# Designing a nanobody against a Paenibacillus PepSY domain

The surface that this nanobody covers is a stretch of β-strands and their adjoining loops on a PepSY domain-containing protein from Paenibacillus. It mixes aliphatic and aromatic side chains with polar groups and exposed backbone.

Target sequence: MSELRKEVTEEEVKQIALQHIAQNPSNTFNYHFMSINKSINRYPCWSVIFETRTFNGDLVDGPLVLGIDEYGEIIFIG

Starting nanobody, 122 residues: QVQLQESGGGLVQAGGSLRLSCAAAGRTDSINAMGWFRQAPGKEREFVGTMRLSDGRTYYADSVKGRFIISRDNAKNTVYLQMNSLKPEDTAVYYCAAIVFDRSEGVFEFYWGQGTQVTVSS

The predicted pose of the binder on its target:
């Protein structure tokens, strides 16, 4: 009997996004967590938003946004 | 609004190849990514792959990595899915998606095509 697919919590989504950032560092920028939101339109999707800063801490044009589905899969990085 | 039109579905033998197309119309300058999702009978719609339109970077589900390739024709606002080494498990309705980031609400909005059937016979 296969298990039902469990929806991820907001905290789990945040950790997935943070783990992705840690595993995929930039040679140019640091990414700082800014906010997390969930879309309620036609396809449920979490948006995890990171500020983009230089290594000196200066805010640059951004943000970096990860789209993560209800089951924890990263489906878009913008 | 964004309108999407898929084409290219059909019946193909296992091990074969098929290429899907998705043409976008409407407010296409606002689209951040385009991609593909699929839904097999009795299953939930699942992620297949997406392309970020600003730089062409692609992201794929593990189940299709190395077999499916997303490409685009910028002049026609069209994204393609090249499906190689097809398996019976790939049988599904394939949906094109356009993904728009709403900066004011901080969320992604999804626009869907009508779907195109892909059937892989053993």
């Amino acid at each position: 009997m296969s298990e039902l697919r469990k929806e991820v919590t907001e905290e789990e989504v945040k950790q997935i996004a943070l783990q992705h950032i840690a595993q995929n560092p930039s040679n140019t920028f640091n990414y700082h967590f800014m906010s997390i939101n969930k879309s309620i339109n036609r396809y449920p999707c979490w948006s995890v938003i990171f500020e983009t800063r230089t290594f000196n801490g200066d805010l640059v044009d951004g943000p970096l946004v990860l789209g993560i589905d209800e089951y924890g899969e990263i489906i878009f990085i913008g | 609004q964004v309108q999407l039109q898929e084409s290219g579905g059909g019946l193909v033998q296992a091990g074969g190849s098929l290429r899907l197309s998705c043409a976008a119309a409407g407010r296409t300058d606002s689209i951040n990514a385009m991609g593909w999702f699929r839904q097999a009978p009795g299953k939930e719609r699942e992620f297949v792959g997406t392309m970020r339109l600003s730089d062409g970077r692609t992201y794929y589900a593990d189940s299709v990595k190395g077999r499916f390739i997303i490409s685009r024709d910028n002049a026609k606002n069209t994204v393609y899915l090249q499906m190689n080494s097809l398996k019976p498990e790939d049988t599904a309705v394939y949906y094109c998606a356009a993904i728009v980031f709403d900066r004011s609400e901080g969320v992604f909005e999804f626009y869907w095509g009508q779907g195109t059937q892909v059937t892989v016979s053993s």

All structures and changes in binding described here are predicted by computer, and none is measured. Numbering runs sequentially along each chain and follows no antibody scheme. Mutations are always in the binder.

At the start, the binder's CDR3 lies across the strands: F101 meets target I49 and V65, V107 meets target S39, F108 meets target S47, V65, G67 and F76, and F110 meets target Y43, C45 and I75. CDR1 and CDR2 gather around target I75, F76 and I77, while framework residues reach target Y43, Y71, E73 and I75.

Design 1. The mutations are T to I at position 50 in CDR2, and F to K at position 101 and E to Q at position 109 in CDR3. Predicted affinity is lower than for the starting design. No reliable complex emerges, so only the old contacts can guide us. Isoleucine lacks the hydroxyl available to binder T50 for its hydrogen bond to the backbone of target I75, and lysine brings a charge where binder F101 lies against nonpolar target I49 and V65. Either could be costly, while binder E109 only grazes target N41. The start remains the best design so far.

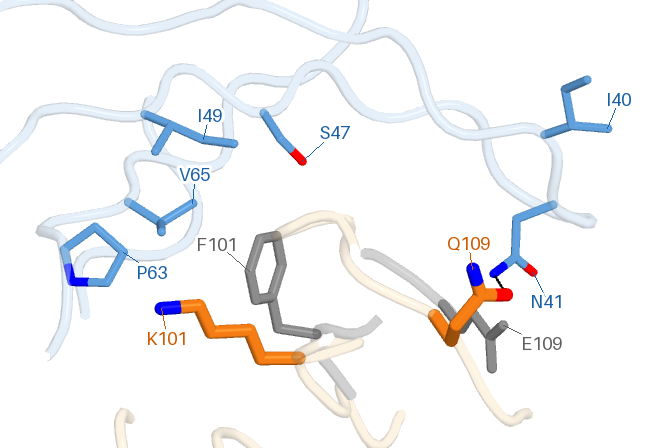
F to K at position 101 and E to Q at position 109 near target N41, I49 and V65, with old side chains gray, new ones orange and target residues blue. Only one of the repeated predictions is pictured each time, with dashes for its possible hydrogen bonds; the text follows the consensus of the predictions, so the two can differ.

Design 2. T to I at position 50 is paired with R to Y at position 52, both in CDR2. This is expected to be a weaker binder than the start, and it is dropped. Again the model finds no convincing placement. Binder T50 and R52 hydrogen bond to the backbone of target I75 and I77, respectively, and R52 also rests on target F76. Disturbing both may loosen this edge of the interface, but their effects cannot be separated.

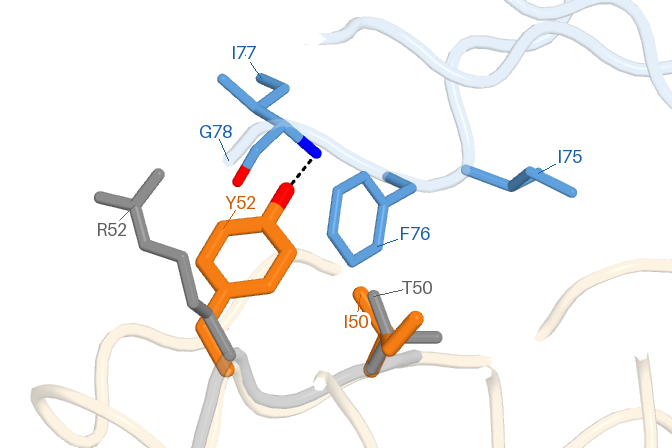
R to Y at position 52 and T to I at position 50 beside target I75, F76 and I77.

Design 3. F to M at position 108, in CDR3, leaves predicted affinity about the same. Methionine keeps the contacts with target V65 and F76, adds C45, and no longer packs against S47 and G67. Its backbone still bonds to target S47 and trades N41 for S39, while binder R52 loses its packing on target F76. A flexible hydrophobic chain can apparently stand in for the ring. The start is retained.

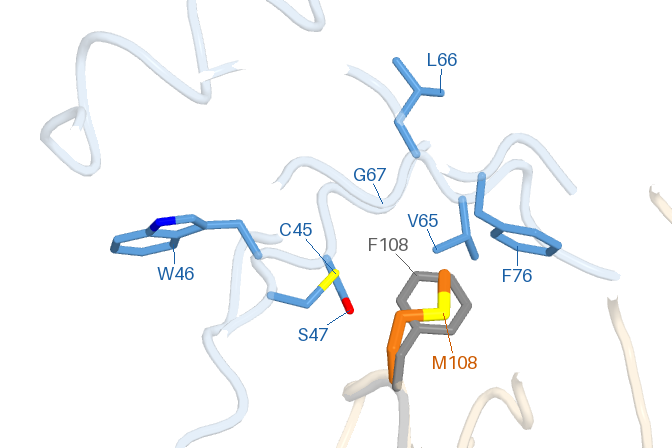
F to M at position 108 among target C45, S47, V65, G67 and F76.

Design 4. With Y to V at position 59, in CDR2, the nanobody is neither a better nor a poorer predicted binder. Tyrosine lies against target I77, whereas the shorter valine only brushes target I74 and I77. Binder F108 picks up target C45. The tyrosine contact seems dispensable here, but without a gain the mutation is not kept.

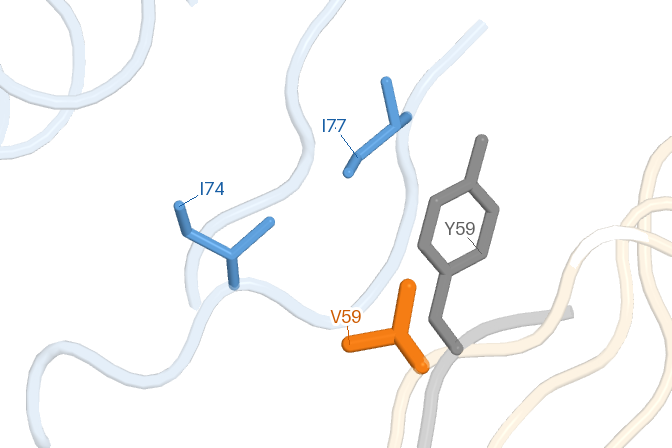
Y to V at position 59 next to target I74 and I77.

Design 5. N to D at position 32, in CDR1, is expected to help. Both side chains sit against target F76, and they are nearly the same shape, differing mainly in aspartate's negative charge. Elsewhere, binder R45 now meets target Y43 and binder F108 meets target C45. No charged partner for D32 appears, so the local contacts do not explain the gain. This becomes the best design so far.

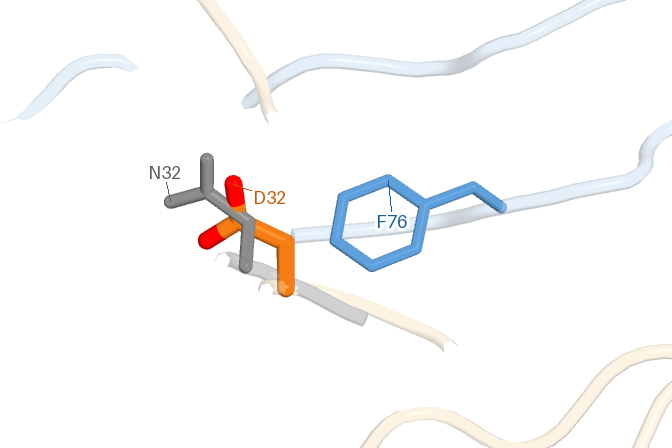
N to D at position 32 beside target F76.

Design 6. R to A at position 52 comes with two CDR3 mutations, E to R at position 105 and E to D at position 109. Predicted affinity is higher. Alanine gives up arginine's packing and hydrogen bond at target I77 but still touches target F76, and binder Y59 gains contacts with target I75 and F76. Binder position 105 skims target N37 before and after, and position 109 has no lasting partner. Removing a bulky, charged residue may let CDR2 settle against nonpolar surface, though no single mutation can take the credit. All three are carried forward.

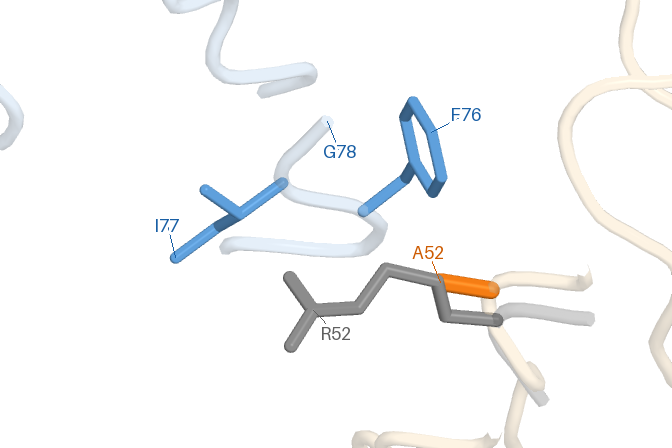
R to A at position 52 near target F76 and I77.

Design 7. V to S at position 107, in CDR3, gives a poorer predicted binder than design 6. Valine packs against target S39, while serine makes only glancing contact with target S39 and S47. Binder F108 gains a backbone hydrogen bond to target S39, but binder Y59 loses target I75. Even against a polar target residue, valine's bulk seems more useful than a hydroxyl. V107 stays.

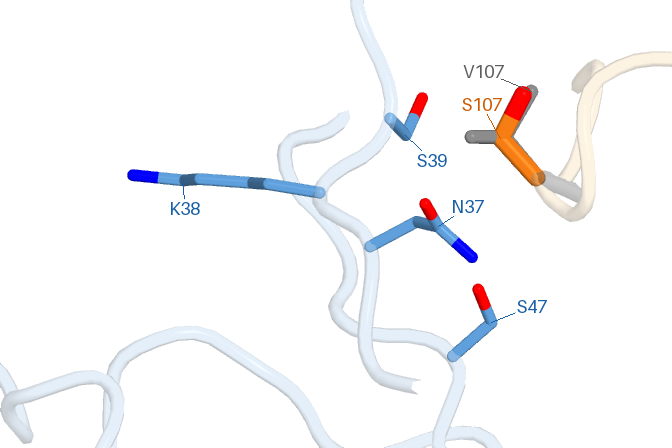
V to S at position 107 near target N37, S39 and S47.

Design 8. After R to K at position 105, predicted affinity is essentially unchanged. Both residues are long and positively charged, and both hardly reach target N37. A conservative exchange at the rim has little to alter, and design 6 remains the best design so far.

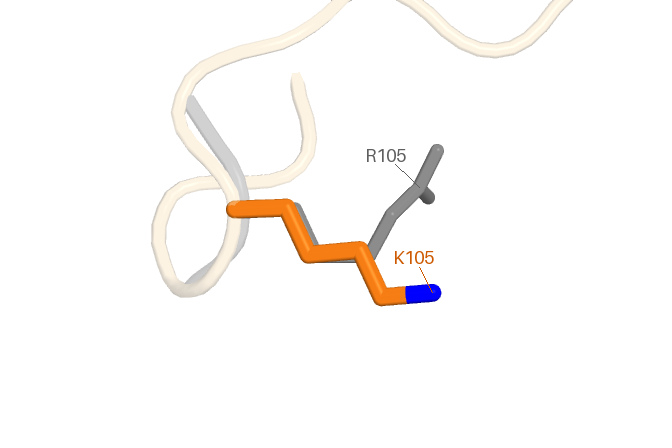
R to K at position 105, with no target residue near enough to be drawn.

Design 9. Two neighbors in CDR3 change, I to L at position 99 and V to R at position 100. The result is expected to be a stronger binder. Neither old residue contacts the target consistently; L99 now just reaches target I75, and R100 has no regular partner. Binder F47, in the framework, gains a backbone hydrogen bond to target Y43 and packing against target E73, while binder F108 loses a contact with target L66. The benefit may be indirect, through how the loop and framework sit. Both mutations join the best design so far.

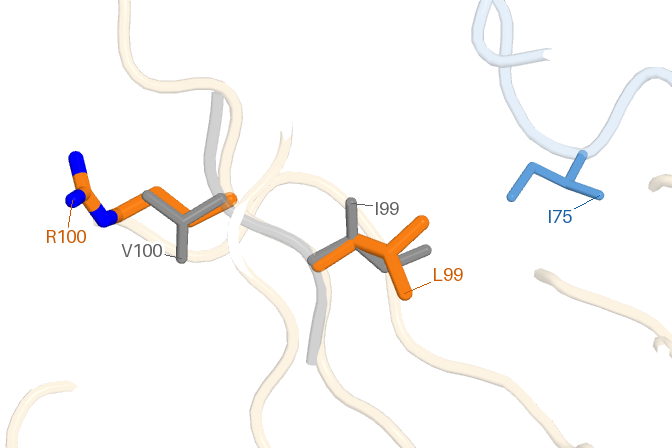
I to L at position 99 and V to R at position 100 near target I75.

Design 10. L to T at position 99 makes predicted affinity much lower. The direct change is small, a light touch on target I75 exchanged for one on F76. However, binder F47 loses its packing on target E73, binder A52 on target F76, and binder Y59 on target I75. Leucine may support the surrounding interface in a way that the smaller, more polar threonine cannot. L99 is kept.

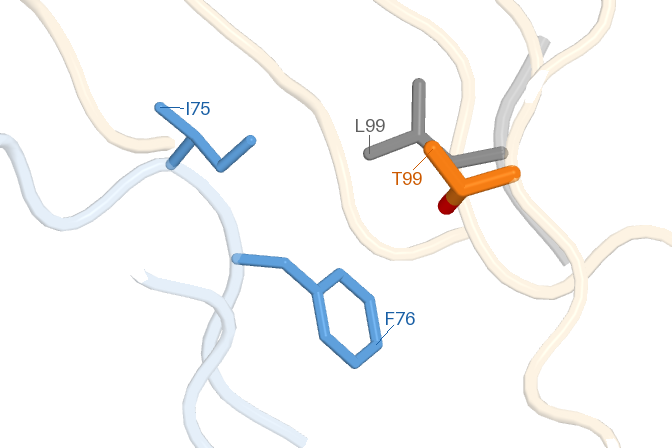
L to T at position 99 beside target I75 and F76.

Design 11. A to S at position 52 and F to G at position 108 together are expected to hurt greatly. Serine loses alanine's contact with target F76. Glycine makes backbone hydrogen bonds to target N37 and S47, but has no side chain to cover target C45, S47, V65, G67 and F76. The nanobody shifts: its F37 moves from target Y43 to I75, its L99 meets target V65 and F76, and its F47 lets go of target Y43 and E73. The missing ring is a plausible cause, although serine may contribute. Design 9 stands.

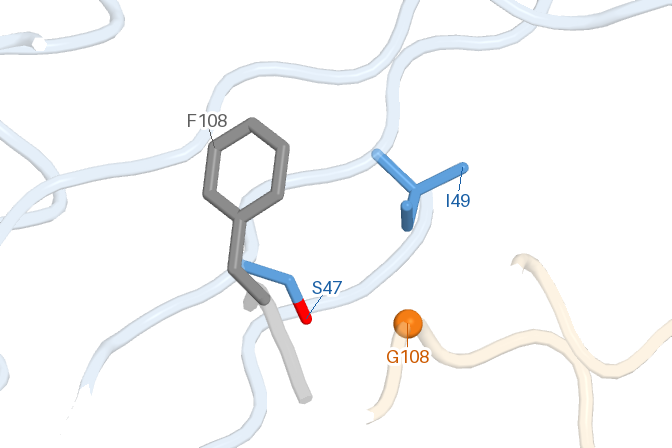
F to G at position 108 near target S47 and I49, with the old binder laid onto the new pose.

Design 12. The mutations are D to S at position 32, V to T at position 107 and F to R at position 110. This is a far poorer predicted binder than design 9, and none of them is kept. The model gives no trustworthy complex. The old binder residues all make contacts: D32 with target F76, V107 with target S39, and F110 with target Y43, C45 and I75. Putting charged arginine on that last, largely nonpolar patch looks the most disruptive, but the mutations are not tested separately.

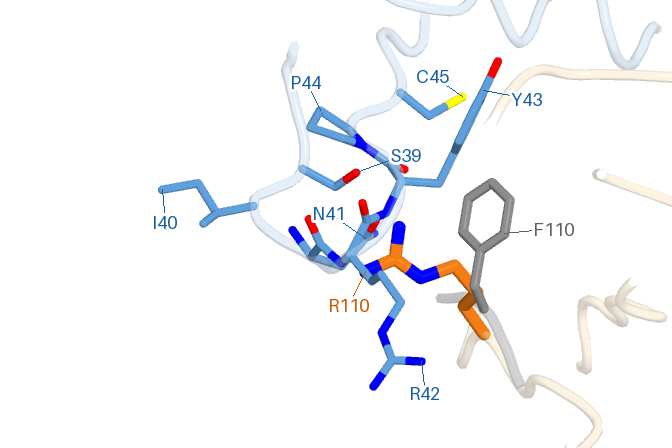
F to R at position 110 near target N41, R42, Y43 and C45, with the variant laid onto the earlier design's pose.

Design 13. F to K at position 110, on its own, is expected to give a much weaker binder. No dependable pose is found. One mutation here is thus enough to unsettle the predicted complex. Lysine, like arginine, probably cannot replace an uncharged ring against target Y43, C45 and I75, and burying its charge would be costly. F110 stays.

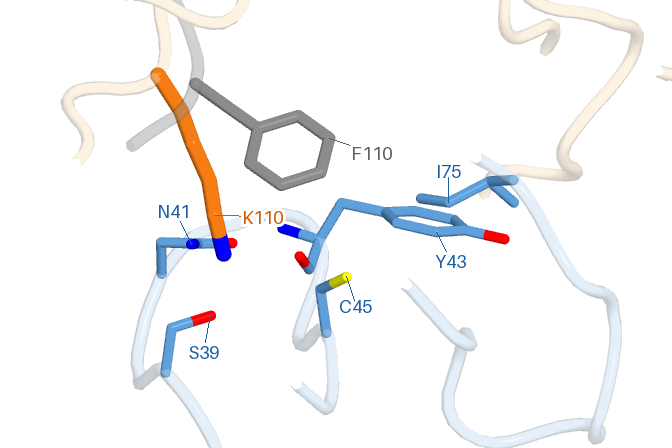
F to K at position 110 near target Y43, C45 and I75, with the variant laid onto the earlier design's pose.

Design 14. Y to M at position 59, R to H at position 105 and F to L at position 108 leave predicted affinity close to that of design 9. Methionine contacts target I74 and I77, giving up tyrosine's packing on I75 and F76 and its hydrogen bond to the I77 backbone. Histidine, like arginine, grazes target N37. Leucine retains only target F76 from the ring's packing and makes a backbone hydrogen bond to target S47. Binder A52 loses target F76 and binder G106 its bond to target S47, but binder D62 is no longer close to the like-charged target E73. That relief may offset some losses. The mutations are not adopted.

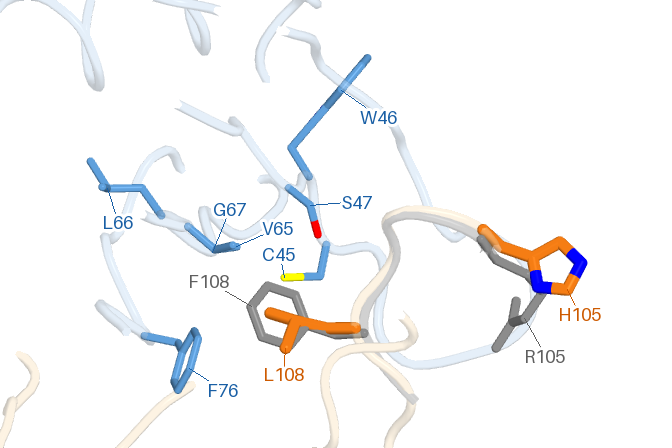
F to L at position 108 and R to H at position 105, with target C45, S47, V65 and F76.

Design 15. D to M at position 32 with Y to F at position 59 is expected to hurt. Methionine still rests on target F76. Phenylalanine keeps target I75, F76 and I77 and adds I74, but has no hydroxyl, and the hydrogen bond to the I77 backbone disappears. Design 14 loses that bond without a net penalty, which points tentatively to the loss of binder D32. Design 9 is still the best design so far.

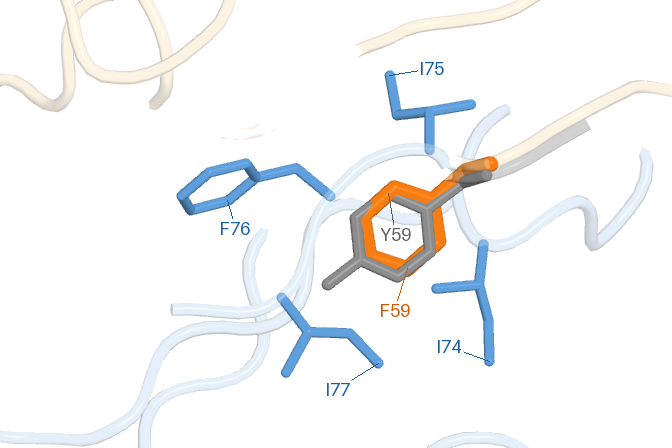
Y to F at position 59 along target I74, I75, F76 and I77.

Design 16. A to M at position 52 yields a better predicted binder. Both residues contact target F76, but methionine offers a longer, flexible, uncharged chain that may fit the ring more fully. The gain comes even though binder Y59 loses its packing on target I75 and F76 and its hydrogen bond to target I77. With M52, this is now the best design so far.

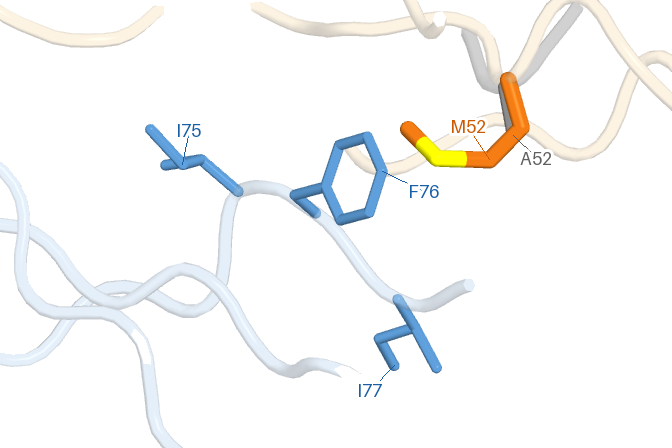
A to M at position 52 near target I75, F76 and I77.

Design 17. The mutations, all in CDR3, are L to I at position 99, F to I at position 108 and F to L at position 110. Predicted affinity is lower than for design 16, so they are discarded. Binder I99 packs on target F76, which leucine only brushes, and binder F101 also gains F76. However, binder I108 keeps target C45, S47 and F76 while losing V65, G67 and the backbone bond to N41. Binder L110 loses target I75 and scarcely reaches Y43 and C45. Shrinking both rings probably leaves the surface poorly covered, though the change at position 99 may also matter.

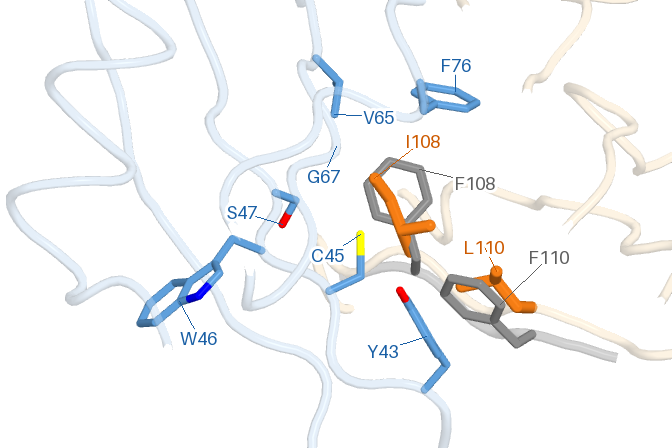
F to I at position 108 and F to L at position 110 against target Y43, C45, S47, V65 and F76.

The best design overall is design 16, whose interface is modelled with confidence and whose predicted affinity is far higher than at the start. It carries D32, M52, L99, R100, R105 and D109.

Final sequence: QVQLQESGGGLVQAGGSLRLSCAAAGRTDSIDAMGWFRQAPGKEREFVGTMMLSDGRTYYADSVKGRFIISRDNAKNTVYLQMNSLKPEDTAVYYCAALRFDRSRGVFDFYWGQGTQVTVSS

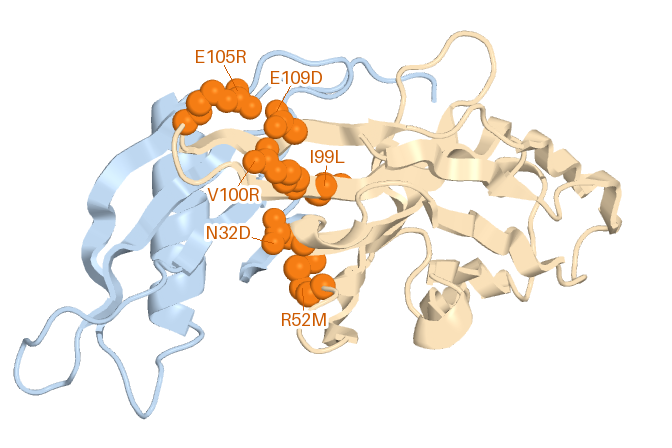
The final complex, with the target pale blue, the binder pale orange and side chains that differ from the start as orange spheres.

For this target, the predictions favor hydrophobic cover of the strands and of Y43, supported by backbone hydrogen bonds. Binder F110 belongs against target Y43, C45 and I75. Binder position 108 needs a sizable nonpolar side chain over target C45, S47, V65, G67 and F76, with phenylalanine or methionine serving. Around target F76, the favored binder residues are methionine at 52, aspartate at 32 and leucine at 99, with valine at 107 against target S39. Binder T50 and F101 are reasonable to keep, although neither is tested alone, while positions 59 and 105 appear more tolerant. The predictions argue against a positive charge at 110, serine at 107 and threonine at 99 and, less certainly, against removing the side chain at 108 or shrinking both rings at 108 and 110 together.